Researcher: How does a small helical protein hold a surface that mixes charged and polar side chains with a proline-rich loop? Exposed polar groups are already content in water, so a binder must offer them something as good. The target is an antibiotic biosynthesis monooxygenase family protein from Burkholderia, possibly a single domain of it.

The target sequence: MRAQPTRKVRPGIDAGIVSIALRGGSCRAEKPAMIFEIAQIEIQENGEPGFERAVAEAKPLIERAPGCHGLHLYRGIEQPSRYRLMVQWESVERHDAFRQTADFQRWRELAGPFFVGPPSVEHVREV

The starting 77-residue minibinder: QLLNFKSEEEFFRYAASLFKAGKETEFYQASERFLIRIIRENPGMTYDEALEVFEETASKYLSEEAVEEVMAFLNAA

The predicted pose of the binder on its target:
Amino acid sequence: MRAQPTRKVRPGIDAGIVSIALRGGSCRAEKPAMIFEIAQIEIQENGEPGFERAVAEAKPLIERAPGCHGLHLYRGIEQPSRYRLMVQWESVERHDAFRQTADFQRWRELAGPFFVGPPSVEHVREV
Amino acid sequence: QLLNFKSEEEFFRYAASLFKAGKETEFYQASERFLIRIIRENPGMTYDEALEVFEETASKYLSEEAVEEVMAFLNAA
């Protein structure tokens, strides 16, 4: 039986490392690899204005989550009832932590009634 | 508003009828409302814990296909 002990602090990822490089008037902090959550969401016909209002109401709830760097909603041009919700997170762990909060529950309460099926979710990283 | 059903059994029998009838949007939306109600009635329960309870109970009443589809919906984003 060889369980490795879990260290309390991860090397190089925590906020302490992020603060190292800032001097001289520009931020040179080494960023953790940022990710984008991309959710493709189909919305019921005629529900689009209500959905857009729901996302606008939810935006501050999501953007205040630790590790969230922005939320933007895009409406399809070819398929106007299909949307892309794009949320920038510092990590998957930050996104997972948000899912355990009352703010996430409020997001689902606000927006979920407009979905016609399961959102298709993926995470991407800039290369 | 939130009190459509007296029990999990009553809800899942209704949900099964929606799925069988091909009313997928109604099936998903009703399921989300029921999950949120479970969470509200159990303040210490996390979202993932509520999903586990939902899935275990749903498996008693819904087909494997219906369970797979609703859990994908509830787990999304």

Modeller: Every structure and binding outcome here is computed, not measured.

Researcher: Is Ile39 to Lys, in the binder's second helix, predicted to weaken or strengthen binding?

Modeller: Neither; predicted binding is steady, so the starting design remains the current lead. Both side chains rest against the target's Gln105, lysine presumably using its hydrocarbon stem.

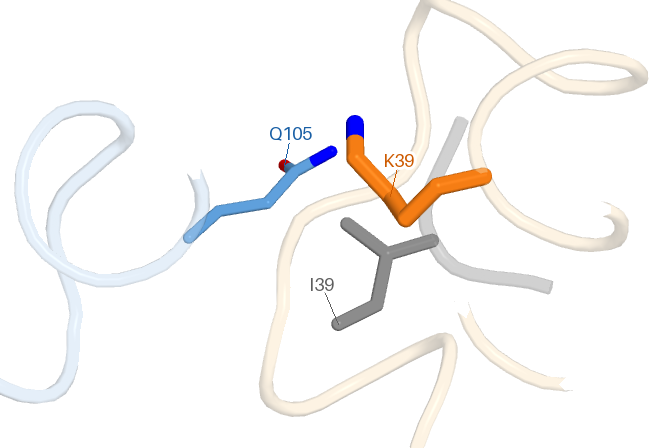
Ile39 to Lys beside Gln105, with the old side chain gray, the new one orange and target residues blue. In every panel, a dashed line is a polar contact in that particular model; the discussion ignores those that don't recur across predictions.

Researcher: Could Ile36 to Phe, in the same helix, cost the binder some grip?

Modeller: No, the predicted grip tightens, and this becomes the current lead. Isoleucine touches only the target's Glu109, while phenylalanine also reaches Gln105 and Arg108. These polar residues have nonpolar stems, which a broad ring probably covers better.

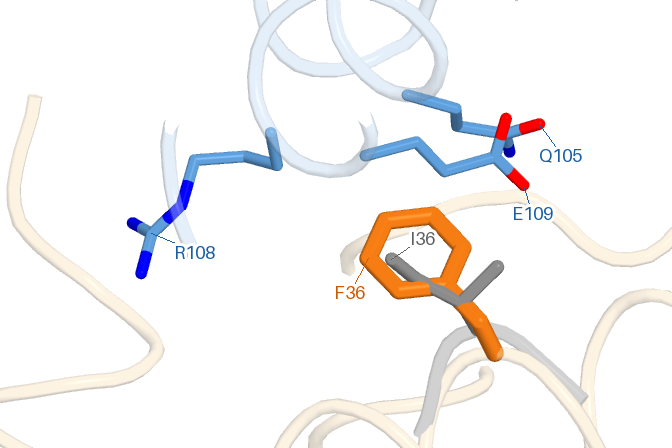
Ile36 to Phe, with the target's Gln105, Arg108 and Glu109.

Researcher: How does Gln29 to Asp, also in helix 2, compare with the current lead?

Modeller: Its predicted affinity falls short. Glutamine hydrogen-bonds to the target's backbone at Pro113 and Phe115, whereas aspartate only grazes Pro113. It is shorter and cannot donate hydrogen bonds to backbone carbonyls, which may explain the loss.

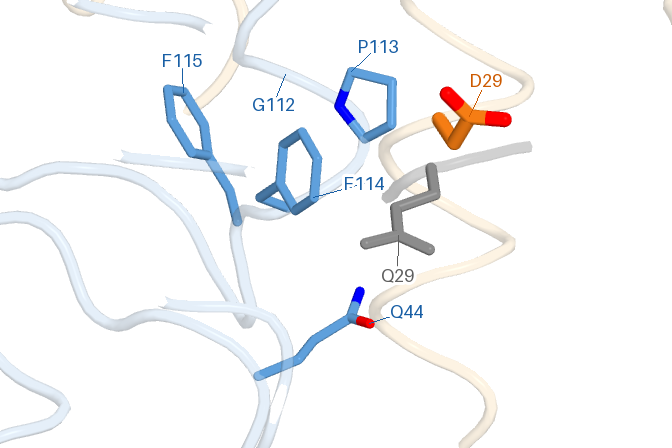
Gln29 to Asp, near the target's Gly112, Pro113 and Phe115.

Researcher: Should I expect Ala72 to Lys, in helix 4, to leave binding intact or change it?

Modeller: Expect it intact; the current lead stays. Lysine lies against the target's Pro118, which alanine hardly reaches, but the binder's Thr25 loses its packing on the target's Val116. The changes may offset each other.

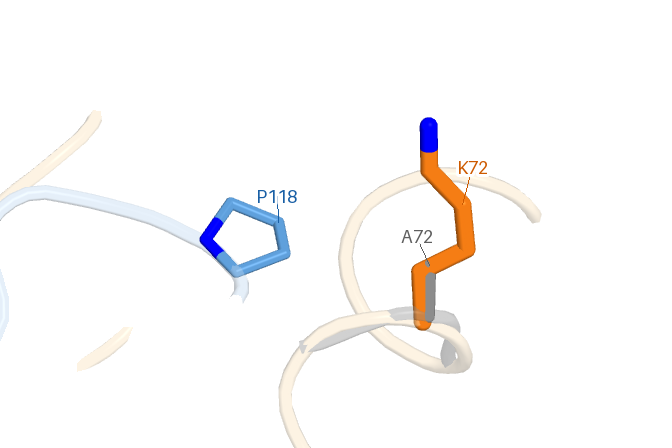
Ala72 to Lys, beside the target's Pro118.

Researcher: Assess whether Glu32 to Val, in helix 2, damages predicted binding.

Modeller: It does; predicted binding suffers badly. Glutamate lies along the target's Arg108 and forms a salt bridge with it. Valine is short and uncharged, so losing that pairing is a likely cause, though the mutant has no reliable pose to inspect.

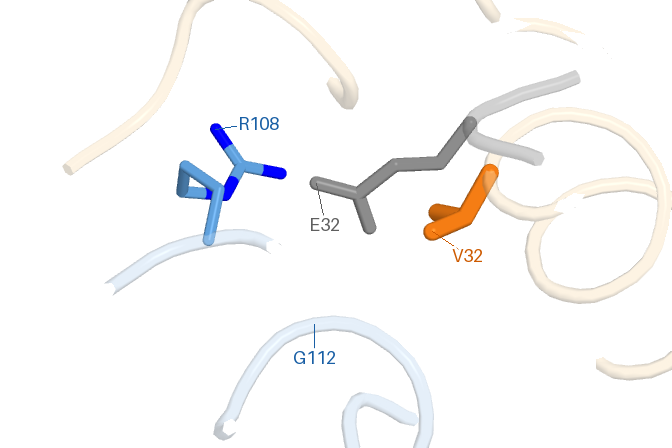
Glu32 to Val, with the target's Arg108 and Gly112.

Researcher: Does Phe36 to Asn weaken or strengthen modelled binding?

Modeller: It weakens it, and the model cannot place this mutant with confidence. A small polar amide probably cannot replace the ring's cover over the target's Gln105, Arg108 and Glu109.

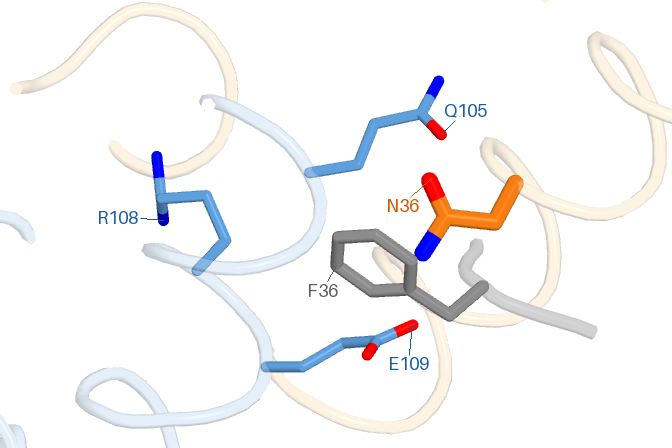
Phe36 to Asn, with the target's Gln105, Arg108 and Glu109.

Researcher: Could Gln29 to Met, Glu32 to Ser and, in helix 3, Asp48 to Leu together loosen the grip?

Modeller: Yes, the predicted grip loosens. Methionine still touches the target's Pro113 but loses the backbone hydrogen bonds. Serine gives up the Arg108 salt bridge, and leucine meets the target's Gln100 without aspartate's hydrogen bond. Any of these losses could contribute.

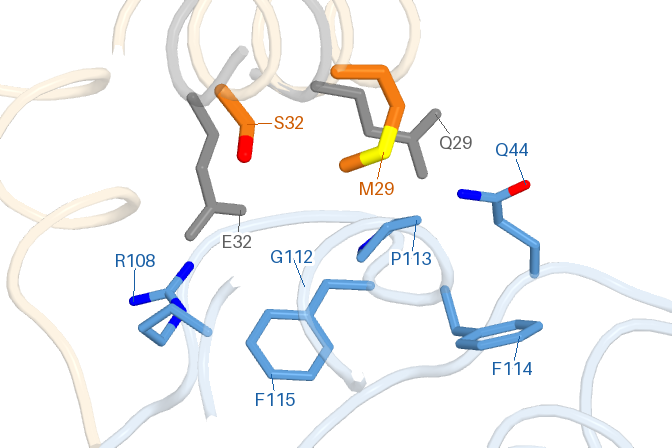
Gln29 to Met and Glu32 to Ser, near the target's Arg108, Pro113 and Phe115.

Researcher: How does Ala77 to Glu, at the binder's C-terminus, compare with the current lead?

Modeller: It matches it closely in predicted affinity and is not kept. Glutamate trades packing on the target's Pro119 for a hydrogen bond to His95 and a salt bridge with Arg99. It also approaches the target's Glu37 and Asp96, whose repulsion may cancel the gain.

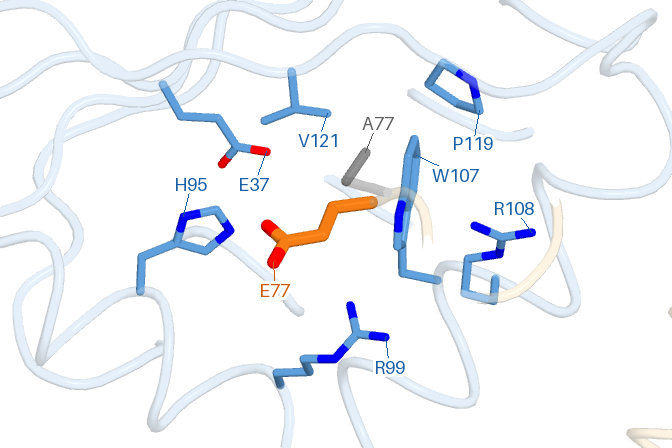
Ala77 to Glu, among the target's Glu37, His95, Arg99 and Pro119.

Researcher: Should I expect Asp48 to Phe to preserve binding or change it?

Modeller: Expect a change for the better, making this the current lead. The hydrogen bond to the target's Gln100 disappears, and the ring finds no consistent partner in this model, so its contacts don't explain the gain. Elsewhere, the binder's Gln29 gains a bond to the target's Gly112 backbone, and its Tyr47 reaches the target's Gln105.

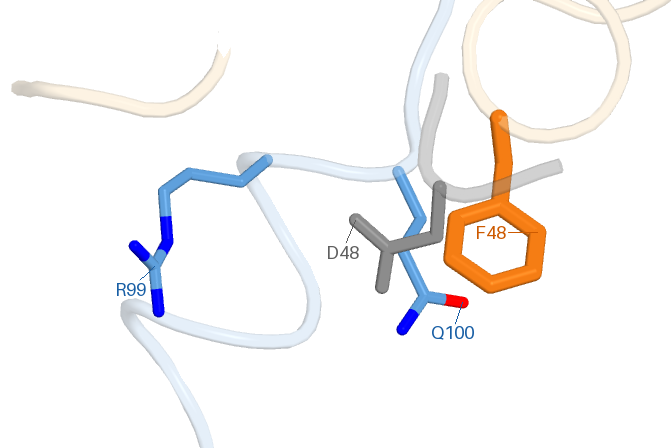
Asp48 to Phe, with the target's Arg99 and Gln100.

Researcher: Assess whether Gln29 to His, Phe36 to Ile and Ile39 to Leu together damage binding.

Modeller: They do; predicted binding suffers. Histidine still bonds to the target's backbone, at Pro113 and Phe115, and leucine keeps the Gln105 contact. Isoleucine at 36 retreats to the target's Glu109 alone. Given the earlier comparison there, I suspect the missing ring, but this mutant doesn't isolate it.

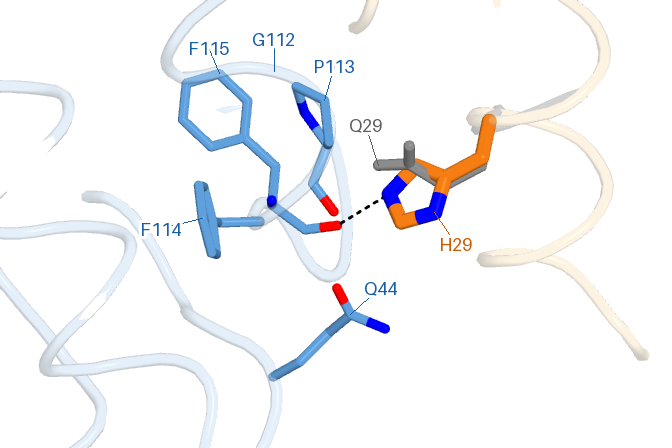
Gln29 to His, near the target's Gly112, Pro113 and Phe115.

Researcher: Is Ala77 to Met predicted to weaken or strengthen binding?

Modeller: To strengthen it, and this becomes the current lead. Alanine touches only the target's Pro119. Methionine also reaches the target's Ala39, Ile41, Trp107 and Phe115, and its backbone bonds to His95. Its flexible, nonpolar side chain appears to fill a hydrophobic pocket that neither alanine nor glutamate exploits.

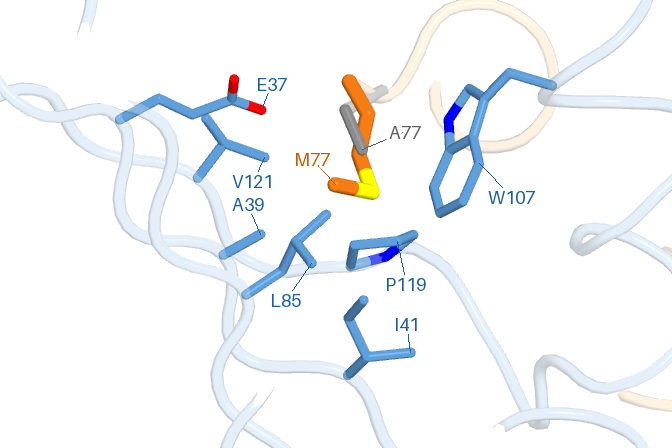
Ala77 to Met, among the target's Ala39, Ile41, Trp107 and Pro119.

Researcher: Could Phe36 to Thr cost some grip?

Modeller: Yes, the predicted grip loosens sharply. Threonine keeps the target's Glu109 but lets go of Gln105 and Arg108. It covers less surface and favors helices less, and either could matter.

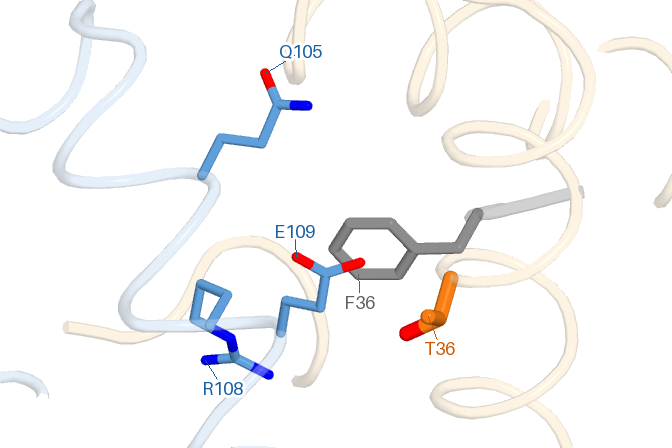
Phe36 to Thr, with the target's Gln105, Arg108 and Glu109.

Researcher: How does a mutant with Gln29 to Met, Glu32 to Tyr and, in helix 3, Tyr47 to His compare?

Modeller: It falls far short of the current lead in predicted affinity, with no trustworthy pose. It removes the side chains that bond to the target's loop backbone, pair with Arg108, and pack against Phe104, Gln105 and Arg108. Their separate costs are unknown.

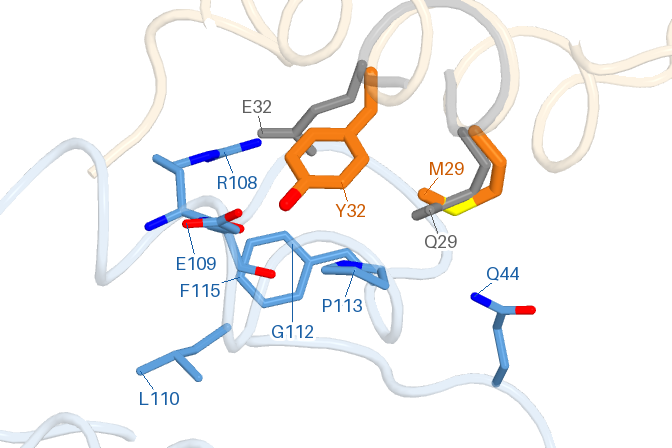
Gln29 to Met and Glu32 to Tyr, laid onto the earlier design's pose near the target's Arg108, Pro113 and Phe115.

Researcher: Should I expect Glu32 to Asn, with Ala76 to Gln and Met77 to Gln in the tail, to change binding?

Modeller: Yes, for the worse in the prediction. Asparagine only brushes the target's Arg108. Gln76 keeps the target's Pro119 but loses the backbone bond to Arg108, and Gln77 leaves the pocket for the target's Phe104. The lost salt bridge and emptied pocket are both plausible causes.

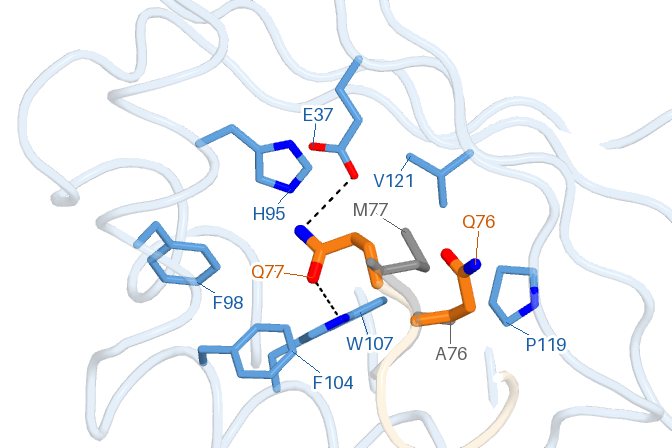
Met77 to Gln and Ala76 to Gln, near the target's Phe104, Trp107 and Pro119.

Researcher: Assess whether Gln29 to Glu damages binding.

Modeller: It does; predicted binding drops steeply. The bonds to the target's Gly112 and Phe115 backbone vanish, and Pro113 is scarcely touched. Glutamate has glutamine's length, so the likely problem, shared with aspartate, is a negative charge where a hydrogen-bond donor is needed.

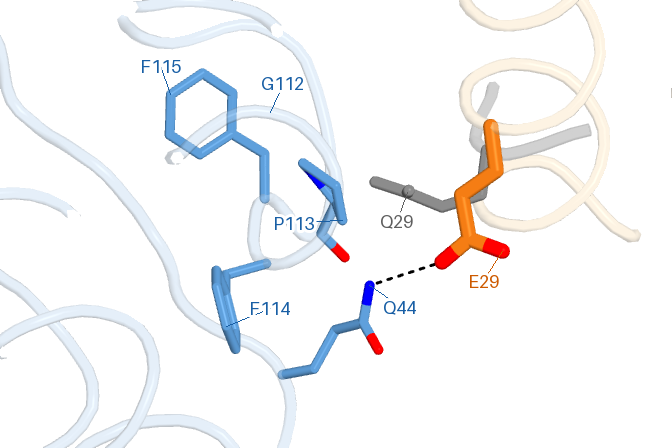
Gln29 to Glu, near the target's Gly112, Pro113 and Phe115.

Researcher: Do Gln29 to His, Ile39 to Leu and Phe48 back to Asp weaken or strengthen binding?

Modeller: Together they strengthen predicted binding, and all enter the current lead. Histidine, also a donor, keeps the bonds to the target's Gly112 and Phe115, and leucine keeps Gln105. Phe48, by now resting on the target's Arg99, Gln100 and Phe104, gives way to an aspartate that salt-bridges Arg99 and hydrogen-bonds to Gln100. No single mutation can be credited, and position 48 may depend on its surroundings.

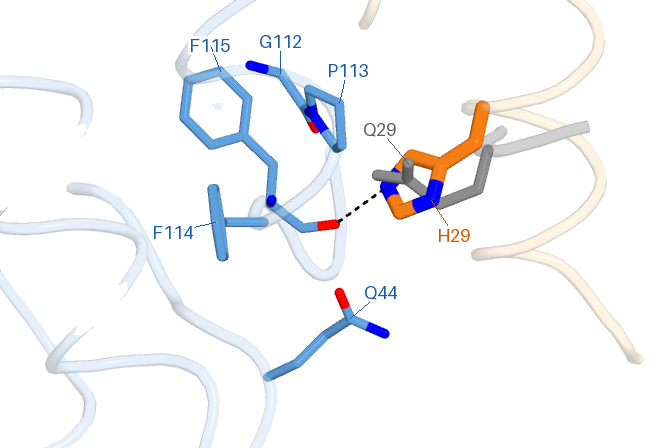
Gln29 to His, with the target's Gly112, Pro113 and Phe115.

Researcher: Could Leu51 to Glu in helix 3, with Ala72 to Arg and Phe73 to Ile in helix 4, cost some grip?

Modeller: Yes, the predicted grip loosens greatly. Position 51 hardly touches the target's Arg99 either way, and Arg72 loses close packing on Pro118. Ile73 keeps Pro118 but loses the target's Phe115 and Gly117 and the backbone bond to Arg108. Asp48's salt bridge also goes. Losing the ring may matter most, but that is untested.

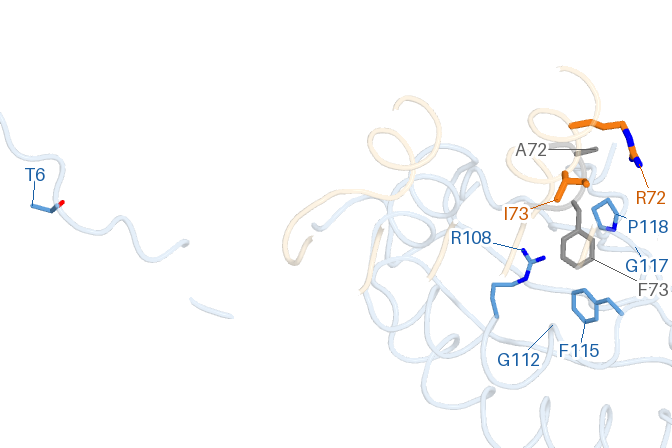
Phe73 to Ile and Ala72 to Arg, near the target's Arg108, Phe115, Gly117 and Pro118.

Researcher: How does Arg40 to Lys, in helix 2, compare with the current lead?

Modeller: Predicted affinity is about equal, so arginine stays. It pairs with the target's Glu109 in the starting design, but here neither residue holds a lasting contact, leaving little to lose.

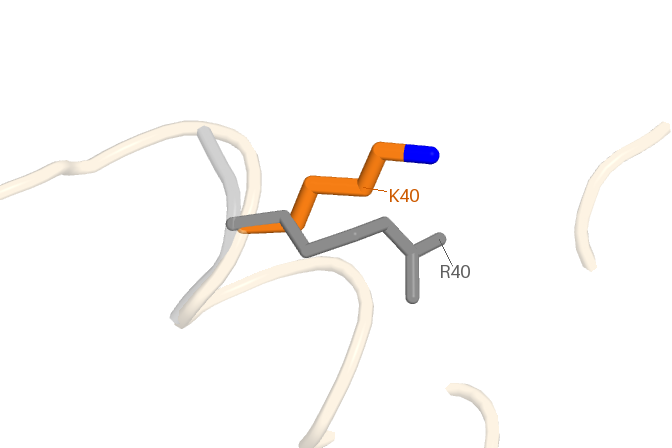
Arg40 to Lys, with no target residue near enough to draw.

Researcher: Should I expect Phe36 to Tyr to leave binding intact or change it?

Modeller: Expect a change for the worse. Tyrosine keeps the target's Arg108 and Glu109, adds packing on Gln105 and hydrogen-bonds to its backbone, so the contacts don't explain the decline. Stripping water from the hydroxyl may cost more than the bond repays.

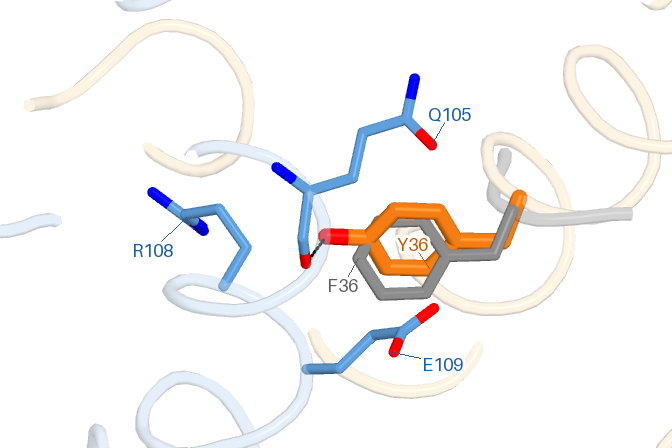
Phe36 to Tyr, with the target's Gln105, Arg108 and Glu109.

Researcher: Which design comes out best overall?

Modeller: The current lead, carrying Gln29 to His, Ile36 to Phe, Ile39 to Leu and Ala77 to Met, with Asp48 restored. It is predicted to bind far better than the starting design, with a confidently modelled interface.

Its sequence: QLLNFKSEEEFFRYAASLFKAGKETEFYHASERFLFRILRENPGMTYDEALEVFEETASKYLSEEAVEEVMAFLNAM

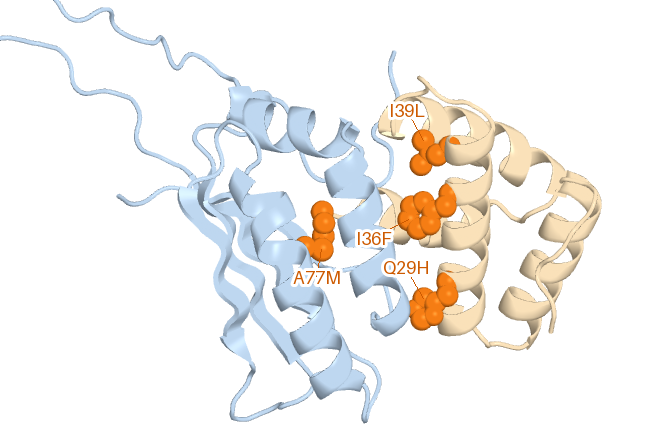
The final complex, with the target pale blue, the binder pale orange and side chains that differ from the start as orange spheres.

Researcher: What does this target want from a binder?

Modeller: The predictions favor a hydrogen-bond donor, glutamine or histidine, at binder position 29, facing the target's backbone from Gly112 to Phe115. They favor glutamate at 32 to pair with the target's Arg108, phenylalanine at 36 across the stems of Arg108 and Glu109, and methionine at 77 in the pocket around the target's Ile41, Trp107 and Phe115.

The binder's Tyr47 and Phe73 add aromatic packing, though both change only alongside other mutations. Thr25 and Tyr28, which meet the target's loop from Val116 to Pro118, are untested. Position 48 depends on context, while 39, 40 and 72 each tolerate lysine.

The predictions argue against acids at 29, against giving up the charge at 32, and against smaller or hydroxyl-bearing side chains at 36. An extra polar contact, as with Glu77 or Tyr36, is no guarantee of better predicted binding.